# What makes a binder better against a PPOX class F420-dependent oxidoreductase

The target is a PPOX class F420-dependent oxidoreductase from Chloroflexota.

Target sequence: MTAFPHLQGQQYMSLTTFRKNGQPVPTPVWFAQVGDKLYVYTSNLSGKAKRLSHTTRVTVAPCTASGKVIGDVQEAEARIMRPDEEHTALTAINRKYGMVKRAIDLLNRVTRLLRRDTSGSKAIYLEIVAA

Starting binder sequence: MSYYEIYLIIRAFVRFVIEEDERKGPYSERARETARRLMELLDEALSNPEHLEDYADEVARIHDELKEELGFI

In silico complex, binder last:
């Protein structure tokens, strides 16, 4: 029925991105599902964002907050969303995580004050679809 | 907002993470180690109030690293 049935009801998923040499790098991430798509909130400076610049291949699996995989691993493809596409992802993630997401947003804004304007981190969103 | 105030806010967040990890053990070993490193850096920075700005880049970098390891970004 849905593209990612094992992720329904899960707070975290293990998102694996790959280095240029093919080495897998799994990380736990917050995510939201809307229809057949997954959305992930991250930073342009994150390791996952850097790895996605040279490959769109990812895997996803349900996991604990510690990253322990607790269900099937599924092949998928991720892309960095354009700013004019981000509203759906932002809304879905905010709805799922509520006030905790709002607190993280505020914390990120406070941290940005430490960085000079020319080198600051920026929120970006990933769209993930089944392979 | 001053560097001092920013570091206190970040330290409160890191303390919360460490306490949550001790109570439930919910986070990875990597996140736990990064939280300890950030707490040590913040404690060092706050012990040197005349040099607070010197720590800003490293605090920001390790703080973002921690948030990524916790799955928040």
């Amino acid at each position: 029925m849905t593209a990612f049935p094992h992720l329904q009801g899960q707070q975290y998923m293990s998102l694996t991105t790959f280095r240029k040499n093919g080495q897998p790098v799994p990380t736990p991430v917050w995510f939201a599902q809307v229809g057949d798509k997954l959305y992930v909130y991250t930073s342009n400076l994150s390791g996952k964002a850097k790895r996605l610049s040279h490959t769109t291949r990812v895997t996803v699996a349900p996991c604990t907050a510690s990253g322990k995989v607790i269900g099937d691993v599924q092949e998928a493809e991720a892309r960095i969303m354009r700013p004019d596409e981000e509203h759906t992802a932002l809304t879905a993630i905010n709805r799922k995580y509520g006030m905790v997401k709002r607190a993280i947003d505020l914390l990120n804004r406070v941290t940005r004050l430490l960085r000079r304007d020319t080198s600051g981190s920026k929120a970006i969103y990933l769209e993930i679809v089944a392979a | 907002m001053s560097y001092y105030e920013i570091y206190l806010i970040i330290r409160a967040f890191v303390r919360f993470v460490i306490e949550e990890d001790e109570r439930k053990g919910p986070y990875s070993e990597r996140a736990r180690e990064t939280a300890r490193r950030l707490m040590e850096l913040l404690d060092e920075a706050l012990s040197n109030p005349e040099h607070l700005e010197d720590y800003a880049d490293e605090v920001a970098r390790i703080h973002d690293e921690l948030k990524e390891e916790l799955g928040f970004i």

The structures here are predicted, and every verdict on binding is computed from them rather than measured.

## 1. Tyr3 to Arg, His63 to Phe, Ile73 to Val

The starting binder is our first reference, and this variant changes it in three places. Tyr3, on the binder's first helix, rests against the target's Leu114. His63, on the third helix, touches Leu107 and hydrogen-bonds to Thr111. Ile73, in the C-terminal loop, sits against Tyr41 and Thr42, and its backbone hydrogen-bonds to Lys48.

The triple variant should bind the target less tightly than the reference, by prediction. Arg3 now hydrogen-bonds to the backbone of Leu114, but it lies close to the target's Arg116. Phe63 touches Leu107 and Thr111 without the hydrogen bond. Val73 keeps its backbone bond and touches Thr42 and Ser43. Elsewhere, the binder's Glu68 loses its contact with Ser46 and its bond to the backbone of Gly47. Like charges at Arg3 and Arg116 may contribute, though three substitutions share the result. The reference stays.

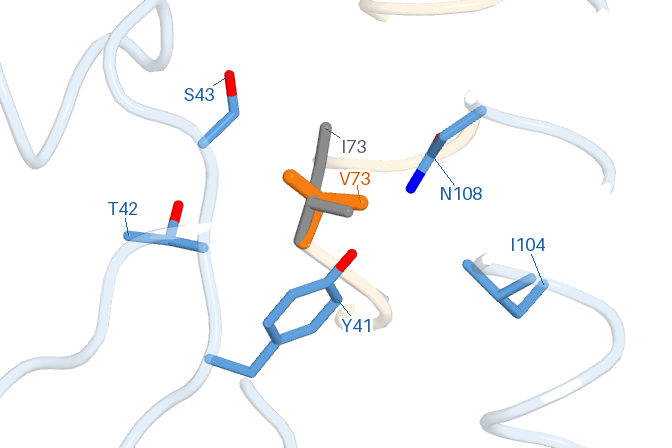
Close-up of Ile73 to Val, old side chain gray and new one orange, with the target's Tyr41, Thr42, Ser43, Ile104 and Asn108 in blue. The close-ups each come from a single predicted structure, whose polar contacts are dashed; the text follows the consensus of the predictions, so the two can differ.

## 2. Asp57 to Glu

Here is a single substitution on the third helix. Asp57 makes only marginal contact with the target's Leu114. Glutamate keeps the negative charge and adds length.

If Asp57 becomes Glu, the binder is predicted to bind the target about equally well. Glu57 has only a marginal contact too, now with Arg115. The charge is unchanged and little is gained or lost at the surface, which probably explains the flat result. The reference stays.

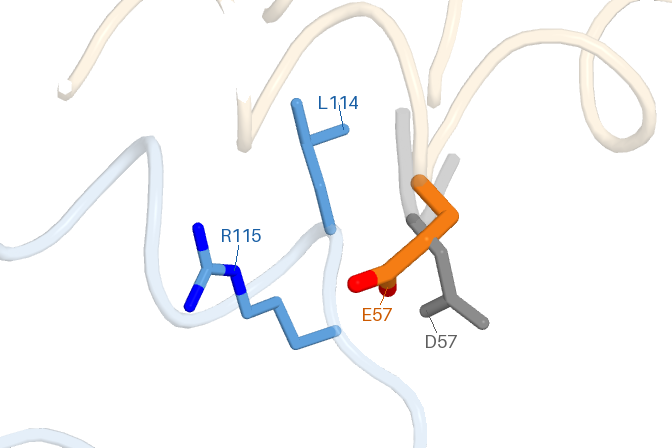
Close-up of Asp57 to Glu, with the target's Leu114 and Arg115.

## 3. Phe13 to Met, Ser28 to Glu, Phe72 to Leu

This variant swaps Phe13 on the first helix, which touches the target's Leu107; Ser28 in a loop, which touches Ser66; and Phe72 in the C-terminal loop, which lies against Trp30 and Ile104.

As far as binding the target goes, this trio is predicted to be strongly detrimental. The model offers no placement reliable enough to read, so we have no new contacts to inspect. Two aromatic rings are gone and a charge has arrived, but nothing here says which matters. The reference stays.

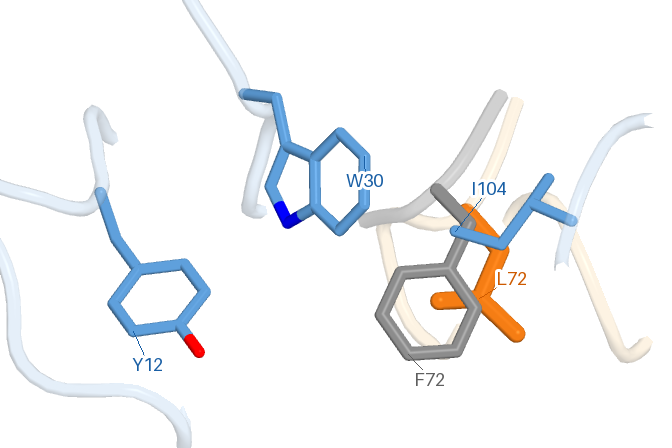
Close-up of Phe72 to Leu, with the target's Tyr12, Trp30 and Ile104.

## 4. Ile10 to Met, Ala56 to Val, Glu68 to Gly

Ile10, on the first helix, has a marginal contact with the target's Leu114. Ala56, on the third helix, sits directly against that same leucine. Glu68, near the end of the third helix, does more: it touches Ser46, hydrogen-bonds to the backbone of Gly47 and forms a salt bridge with Lys48. Glycine has no side chain to do any of this.

The predicted affinity flag for this variant reads down, and far down. Again the binder's position cannot be trusted, so the new contacts are unknown. Loss of the negative charge facing Lys48 is a plausible contributor, but the other two substitutions are not cleared. The reference stays.

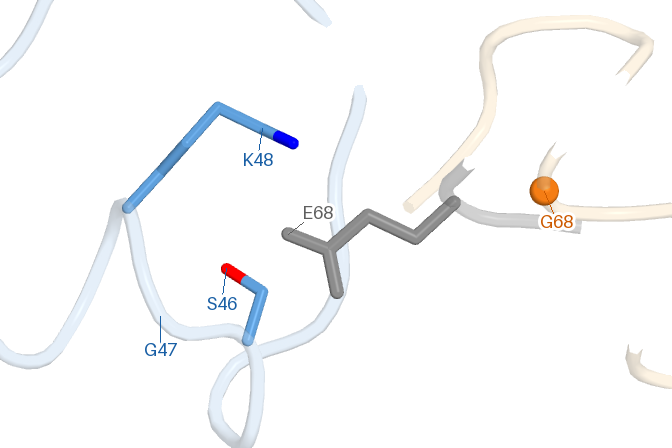
Close-up of Glu68 to Gly, with the target's Ser46, Gly47 and Lys48.

## 5. Ala56 to Arg

Now position 56 is changed alone. Ala56 is a small residue against the target's Leu114, and arginine is long and positively charged.

This substitution is predicted to render the binder less potent at binding the target. Arg56 still touches Leu114, hydrogen-bonds to its backbone and reaches Arg116. So contacts are added, yet the prediction falls. The likely reason is charge: a positive side chain has been placed close to a positive residue of the target. The reference stays.

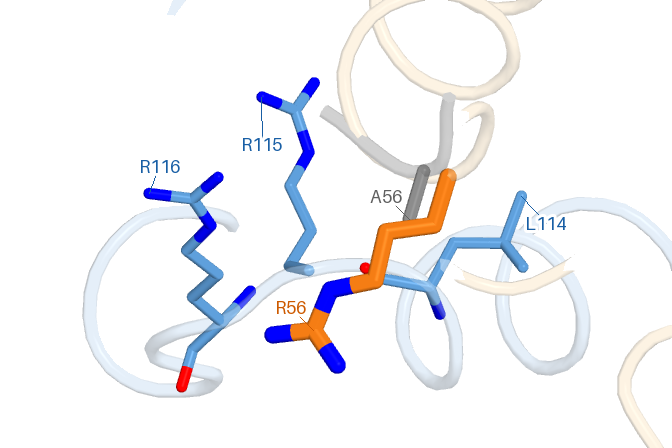
Close-up of Ala56 to Arg, with the target's Leu114, Arg115 and Arg116.

## 6. Pro26 to Ile, His63 to Tyr, Phe72 to Leu

Pro26, in the loop after the first helix, shares a backbone-to-backbone hydrogen bond with the target's Ser66. His63 touches Leu107 and hydrogen-bonds to Thr111. Phe72 lies against Trp30 and Ile104.

This variant should, on the computed ranking, bind the target less tightly than the reference. Yet Ile26 keeps the backbone bond, Leu72 keeps both its neighbors, and Tyr63 touches Leu107 and Thr111 while hydrogen-bonding to Asn108. Met1, Ile10 and Glu53 even pick up contacts with Val110, Thr111 and Arg116. The contacts do not explain the drop. The reference stays.

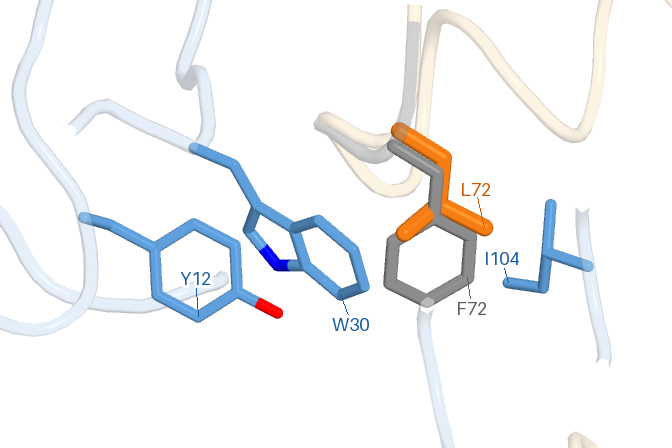
Close-up of Phe72 to Leu, with the target's Tyr12, Trp30 and Ile104.

## 7. Lys67 to Met

Another single substitution, on the third helix. Lys67 hydrogen-bonds to the target's Asn108. Methionine gives up that bond and the positive charge for an uncharged, greasy side chain.

If Lys67 becomes Met, the binder is predicted to bind the target better. Met67 now lies against Ile104 and Leu107. A hydrophobic side chain suits these hydrophobic neighbors, and that probably outweighs the lost hydrogen bond. Because nothing else changed, the credit belongs to this position. This variant becomes the reference.

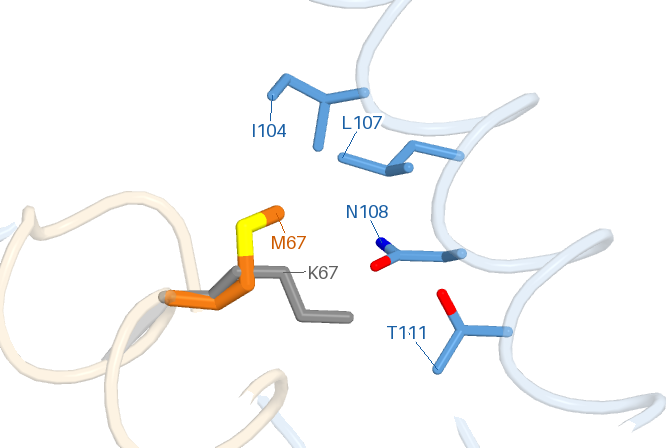
Close-up of Lys67 to Met, with the target's Ile104, Leu107, Asn108 and Thr111.

## 8. Ile73 to Tyr

With Met67 in place, we return to the C-terminal loop. Ile73 touches the target's Tyr41 and Thr42, and its backbone hydrogen-bonds to Lys48. Tyrosine is larger, aromatic and carries a hydroxyl.

As far as binding the target goes, Ile73 to Tyr is predicted to be neutral. Tyr73 keeps the backbone bond and touches Tyr41, Ser43 and Asn108, leaving Thr42. One set of neighbors is traded for another, which may be why little changes. The reference stays.

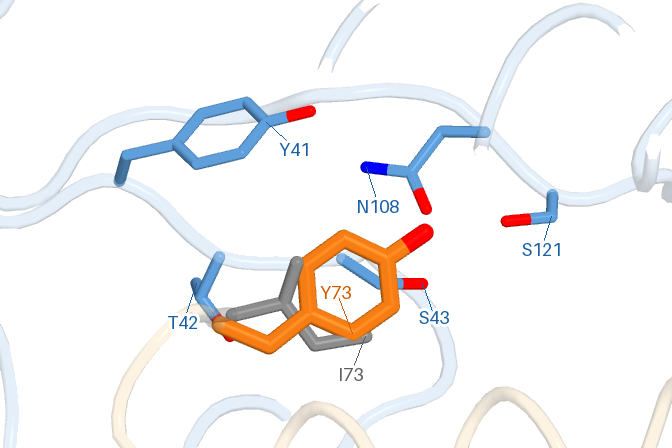
Close-up of Ile73 to Tyr, with the target's Tyr41, Thr42, Ser43, Asn108 and Ser121.

## 9. Pro26 to Ile, Phe72 to Pro, Ile73 to Phe

Two neighbors in the C-terminal loop change together, along with Pro26. In the reference, Pro26 holds the backbone bond to Ser66, Phe72 covers Trp30 and Ile104, and Ile73 sits against Tyr41 and Thr42 with its backbone bonded to Lys48.

The predicted affinity flag is down by a wide margin. Ile26 touches Ser66 but loses the backbone bond. Pro72 touches only Val29, while Phe73 takes over Trp30 and Ile104, abandoning Tyr41, Thr42 and Lys48. Contacts from Tyr27, Ser28 and Met67 disappear as well. One aromatic ring now stands where two hydrophobic residues shared the work, a likely part of the loss. The reference stays.

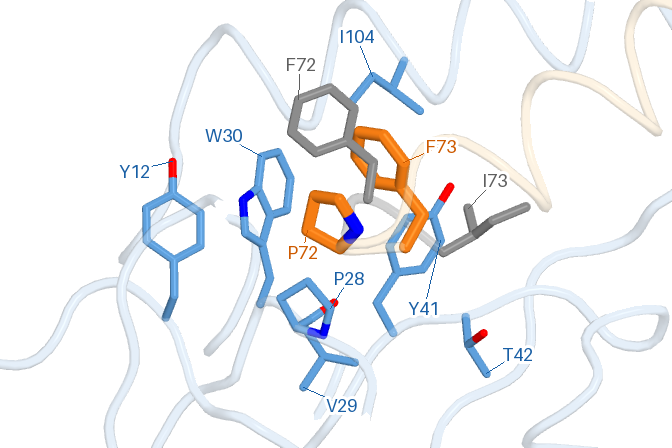
Close-up of Ile73 to Phe and Phe72 to Pro, with the target's Tyr12, Pro28, Val29, Trp30, Tyr41, Thr42 and Ile104.

## 10. Arg61 to Asp, Phe72 to Leu, Ile73 to Tyr

Arg61, on the third helix, has a marginal contact with the target's Arg115; aspartate reverses its charge. Phe72 covers Trp30 and Ile104. Ile73 touches Tyr41 and Thr42, with its backbone bond to Lys48.

Together these substitutions are predicted to render the binder more potent at binding the target. Asp61 forms a salt bridge with Arg115, and Ala60's backbone now hydrogen-bonds to that arginine. Leu72 keeps Trp30, loses Ile104 and gains a backbone bond to Tyr41. Tyr73 touches Tyr41, Thr42, Ser43, Asn108 and Ala123; its backbone bonds to Thr42 and Lys48, and its side chain to Arg112 and the backbone of Ala123. Glu68 loses its contact with Ser46.

Opposite charges at position 61 offer a likely reason. Ile73 to Tyr was neutral alone on this same reference, so the gain needs something more, but the trio does not isolate what. This variant becomes the reference.

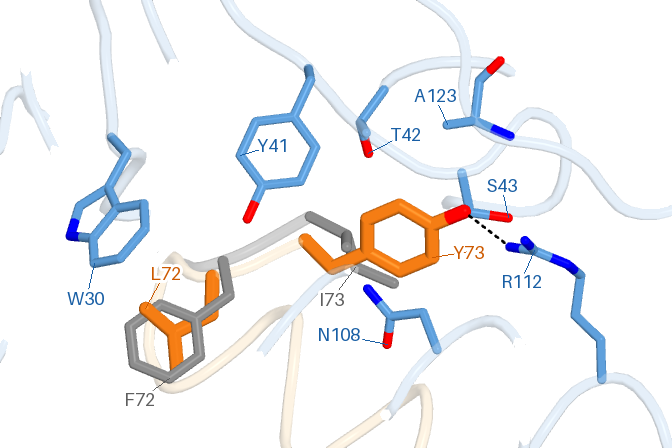
Close-up of Ile73 to Tyr and Phe72 to Leu, with the target's Trp30, Tyr41, Thr42, Ser43, Asn108, Arg112 and Ala123.

## 11. Ile10 to Thr, Phe13 to Tyr, Ala56 to Ser

All three positions face the target's helices. Ile10 touches Thr111, Phe13 touches Leu107, and Ala56 touches Leu114. Each substitution brings in a hydroxyl group.

This variant should bind the target much less tightly than the reference, according to the prediction. The modelled placement is too uncertain to give contacts. Added polarity beside Leu107 and Leu114 may be unwelcome, but that remains a guess shared among three changes. The reference stays.

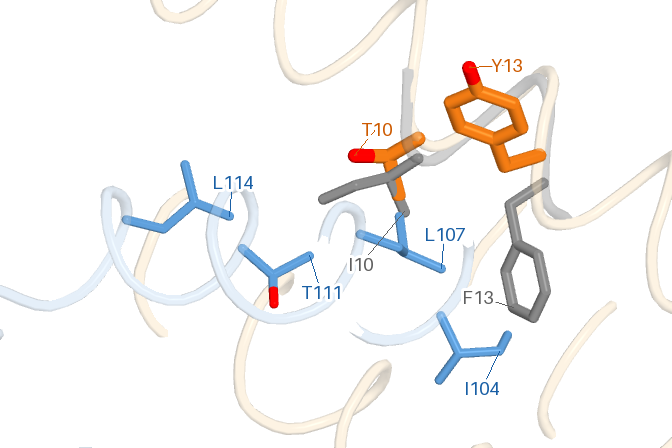
Close-up of Phe13 to Tyr and Ile10 to Thr, the variant laid onto the earlier design's pose, with the target's Ile104, Leu107, Thr111 and Leu114.

## 12. Pro26 to Lys, Asp57 to Glu, His63 to Tyr

Pro26 holds its backbone bond to Ser66. Asp57 has marginal contacts with Leu114, Arg115 and Arg116. His63 touches Leu107 and Thr111, no longer with a hydrogen bond.

If these three substitutions are made, the binder is predicted to bind the target better. Lys26 keeps the backbone bond and touches Ala65. Glu57 forms a salt bridge with Arg115 and hydrogen-bonds to the backbone of Arg116. Tyr63 touches Leu107, Asn108 and Thr111, with a hydrogen bond to Asn108. Glu68 gains a bond to the backbone of Lys48, while Met67 gives up Leu107.

Added charge pairing at Glu57 is a reasonable inference, although the same substitution was neutral alone in the starting binder. The trio shares the credit. This variant becomes the reference.

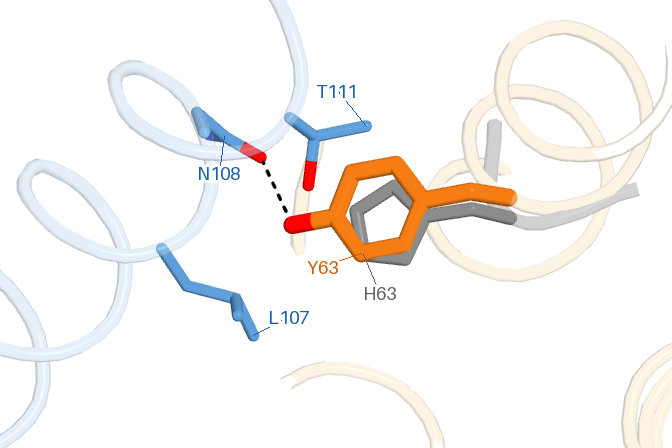
Close-up of His63 to Tyr, with the target's Leu107, Asn108 and Thr111.

## 13. Tyr3 to Leu, Tyr63 to Ser, Met67 to Ile

Tyr3 rests on Leu114. Tyr63 touches Leu107, Asn108 and Thr111 and hydrogen-bonds to Asn108. Met67 touches Ile104.

As far as binding the target goes, this combination is predicted to be highly detrimental. Leu3 and Ser63 keep only marginal contacts, with Leu114 and Thr111. Ile67 moves to Leu107 and Asn108. Ile10 and Phe13 find some new neighbors, but Lys26 loses its backbone bond to Ser66. Serine is much smaller than tyrosine, so lost coverage at position 63 is a likely contributor. The reference stays.

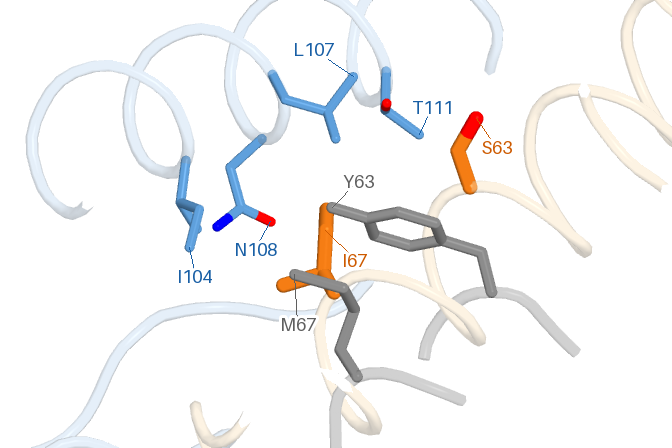
Close-up of Tyr63 to Ser and Met67 to Ile, with the target's Ile104, Leu107, Asn108 and Thr111.

## 14. Tyr7 to His, Phe13 to Tyr, Ser28 to Asp

Tyr7 and Phe13 lie on the first helix, against Leu114 and Leu107. Ser28, in the loop beyond, touches Ser66.

The predicted affinity flag for this set is down, again by a large step. No dependable pose emerges, so the contacts cannot tell us why. More polar side chains facing two leucines may be part of it. The reference stays.

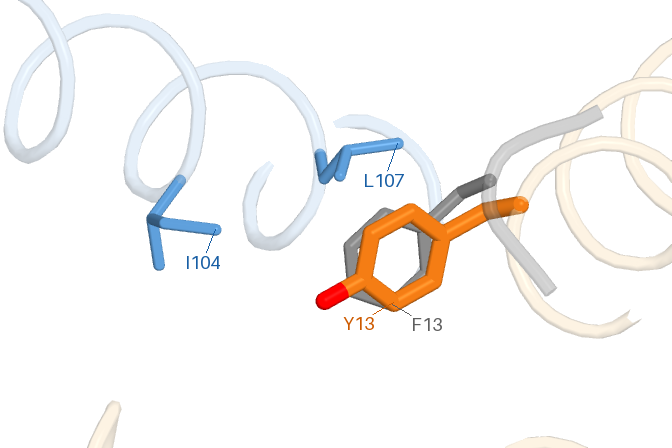
Close-up of Phe13 to Tyr, with the target's Ile104 and Leu107.

## 15. Ser28 to His, Ala60 to Gly, Tyr73 to Ser

Ser28 touches Ser66. Ala60 touches Leu114 and Arg115, with a backbone bond to Arg115. Tyr73 touches Tyr41, Thr42, Ser43, Asn108 and Ala123, bonding through its backbone to Thr42 and through its side chain to the backbone of Ala123.

These substitutions are predicted to render the binder far less potent at binding the target. His28 has only a marginal contact with Ser66. Gly60 retains just the backbone bond, and Ser73 just a backbone bond to Lys48. Glu57 also loses its salt bridge and its hydrogen bond. The small serine cannot cover what tyrosine covered, a probable share of the loss. The reference stays.

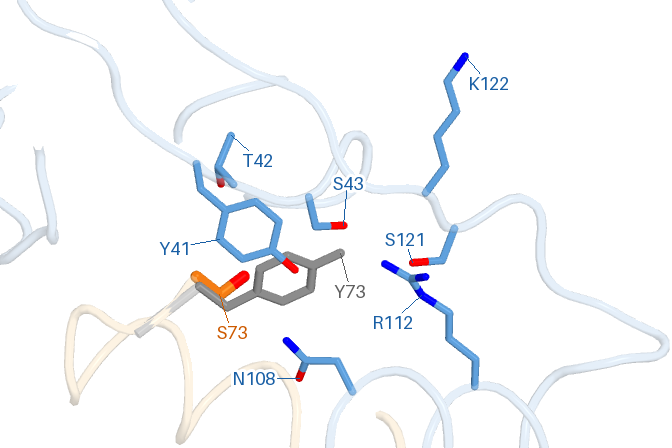
Close-up of Tyr73 to Ser, with the target's Tyr41, Thr42, Ser43, Asn108, Arg112, Ser121 and Lys122.

## 16. Ile9 to Ser, Asp61 to Ser, Leu72 to Met

Ile9, on the first helix, has marginal contacts with Leu107 and Val110. Asp61 holds its salt bridge with Arg115. Leu72 touches Trp30, with a backbone bond to Tyr41.

This variant should bind the target less tightly than the reference, the model predicts. Ser9 keeps a marginal contact with Leu107, and Ser61 one with Arg115. Met72 reproduces Leu72's contacts. Phe13 gains Ile104, but Ala60 and Glu68 each lose a hydrogen bond. The missing charge at position 61 is the likeliest reason, though it was not tested alone. The reference stays.

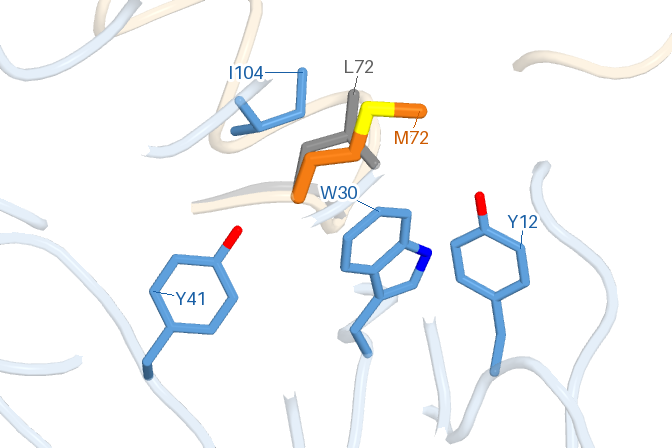
Close-up of Leu72 to Met, with the target's Tyr12, Trp30, Tyr41 and Ile104.

## The best design

The best design is the variant from section 12. It differs from the start by Pro26 to Lys, Asp57 to Glu, Arg61 to Asp, His63 to Tyr, Lys67 to Met, Phe72 to Leu and Ile73 to Tyr, and is predicted to bind far better than the starting binder.

Final binder sequence: MSYYEIYLIIRAFVRFVIEEDERKGKYSERARETARRLMELLDEALSNPEHLEDYAEEVADIYDELMEELGLY

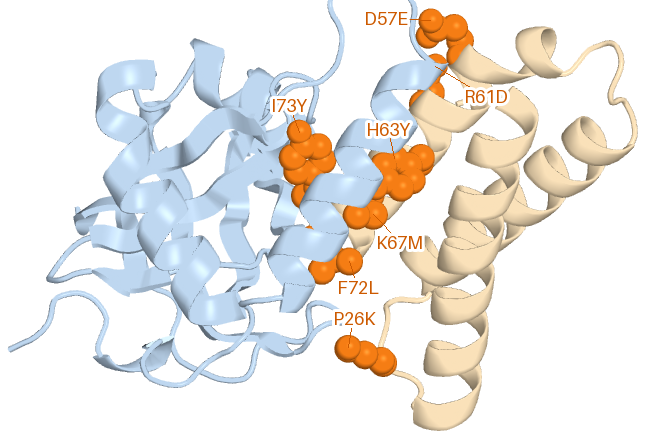
The whole final complex, target pale blue and binder pale orange, with the side chains that differ from the start as orange spheres.

## What this target wants from a binder

The predictions favor negative charge on the third helix, facing the target's Arg115 and Lys48. In the best design, Glu57, Asp61 and Asp64 pair with Arg115, and Glu68 pairs with Lys48. Positive charge is best avoided near Arg115 and Arg116: Ala56 to Arg was predicted worse by itself.

Position 67 favors a flexible hydrophobic side chain. Lys67 to Met is the one gain isolated to a single substitution; isoleucine there appeared only in a losing combination.

Position 63 seems to suit tyrosine, which can touch Leu107 and hydrogen-bond to Asn108. The evidence is mixed, since tyrosine appeared in one losing and one winning combination. Phenylalanine and serine appeared only in losing ones.

In the C-terminal loop, tyrosine at 73 reaches widely but was neutral alone. Leucine at 72 lost in two combinations and won in a third, so its value seems to depend on context. Proline at 72 and serine at 73 came only with large predicted losses.

On the first helix, keep Tyr3, Tyr7, Ile10 and Phe13 against the target's helical surface, and keep Ala56 small beside Leu114. Every variant that altered these residues was predicted worse, though only Ala56 to Arg was tested alone. The loop at 26 to 28 calls for similar caution: preserve the backbone bond to Ser66, and leave Ser28 alone, since Glu, Asp and His there all came in variants with large predicted losses.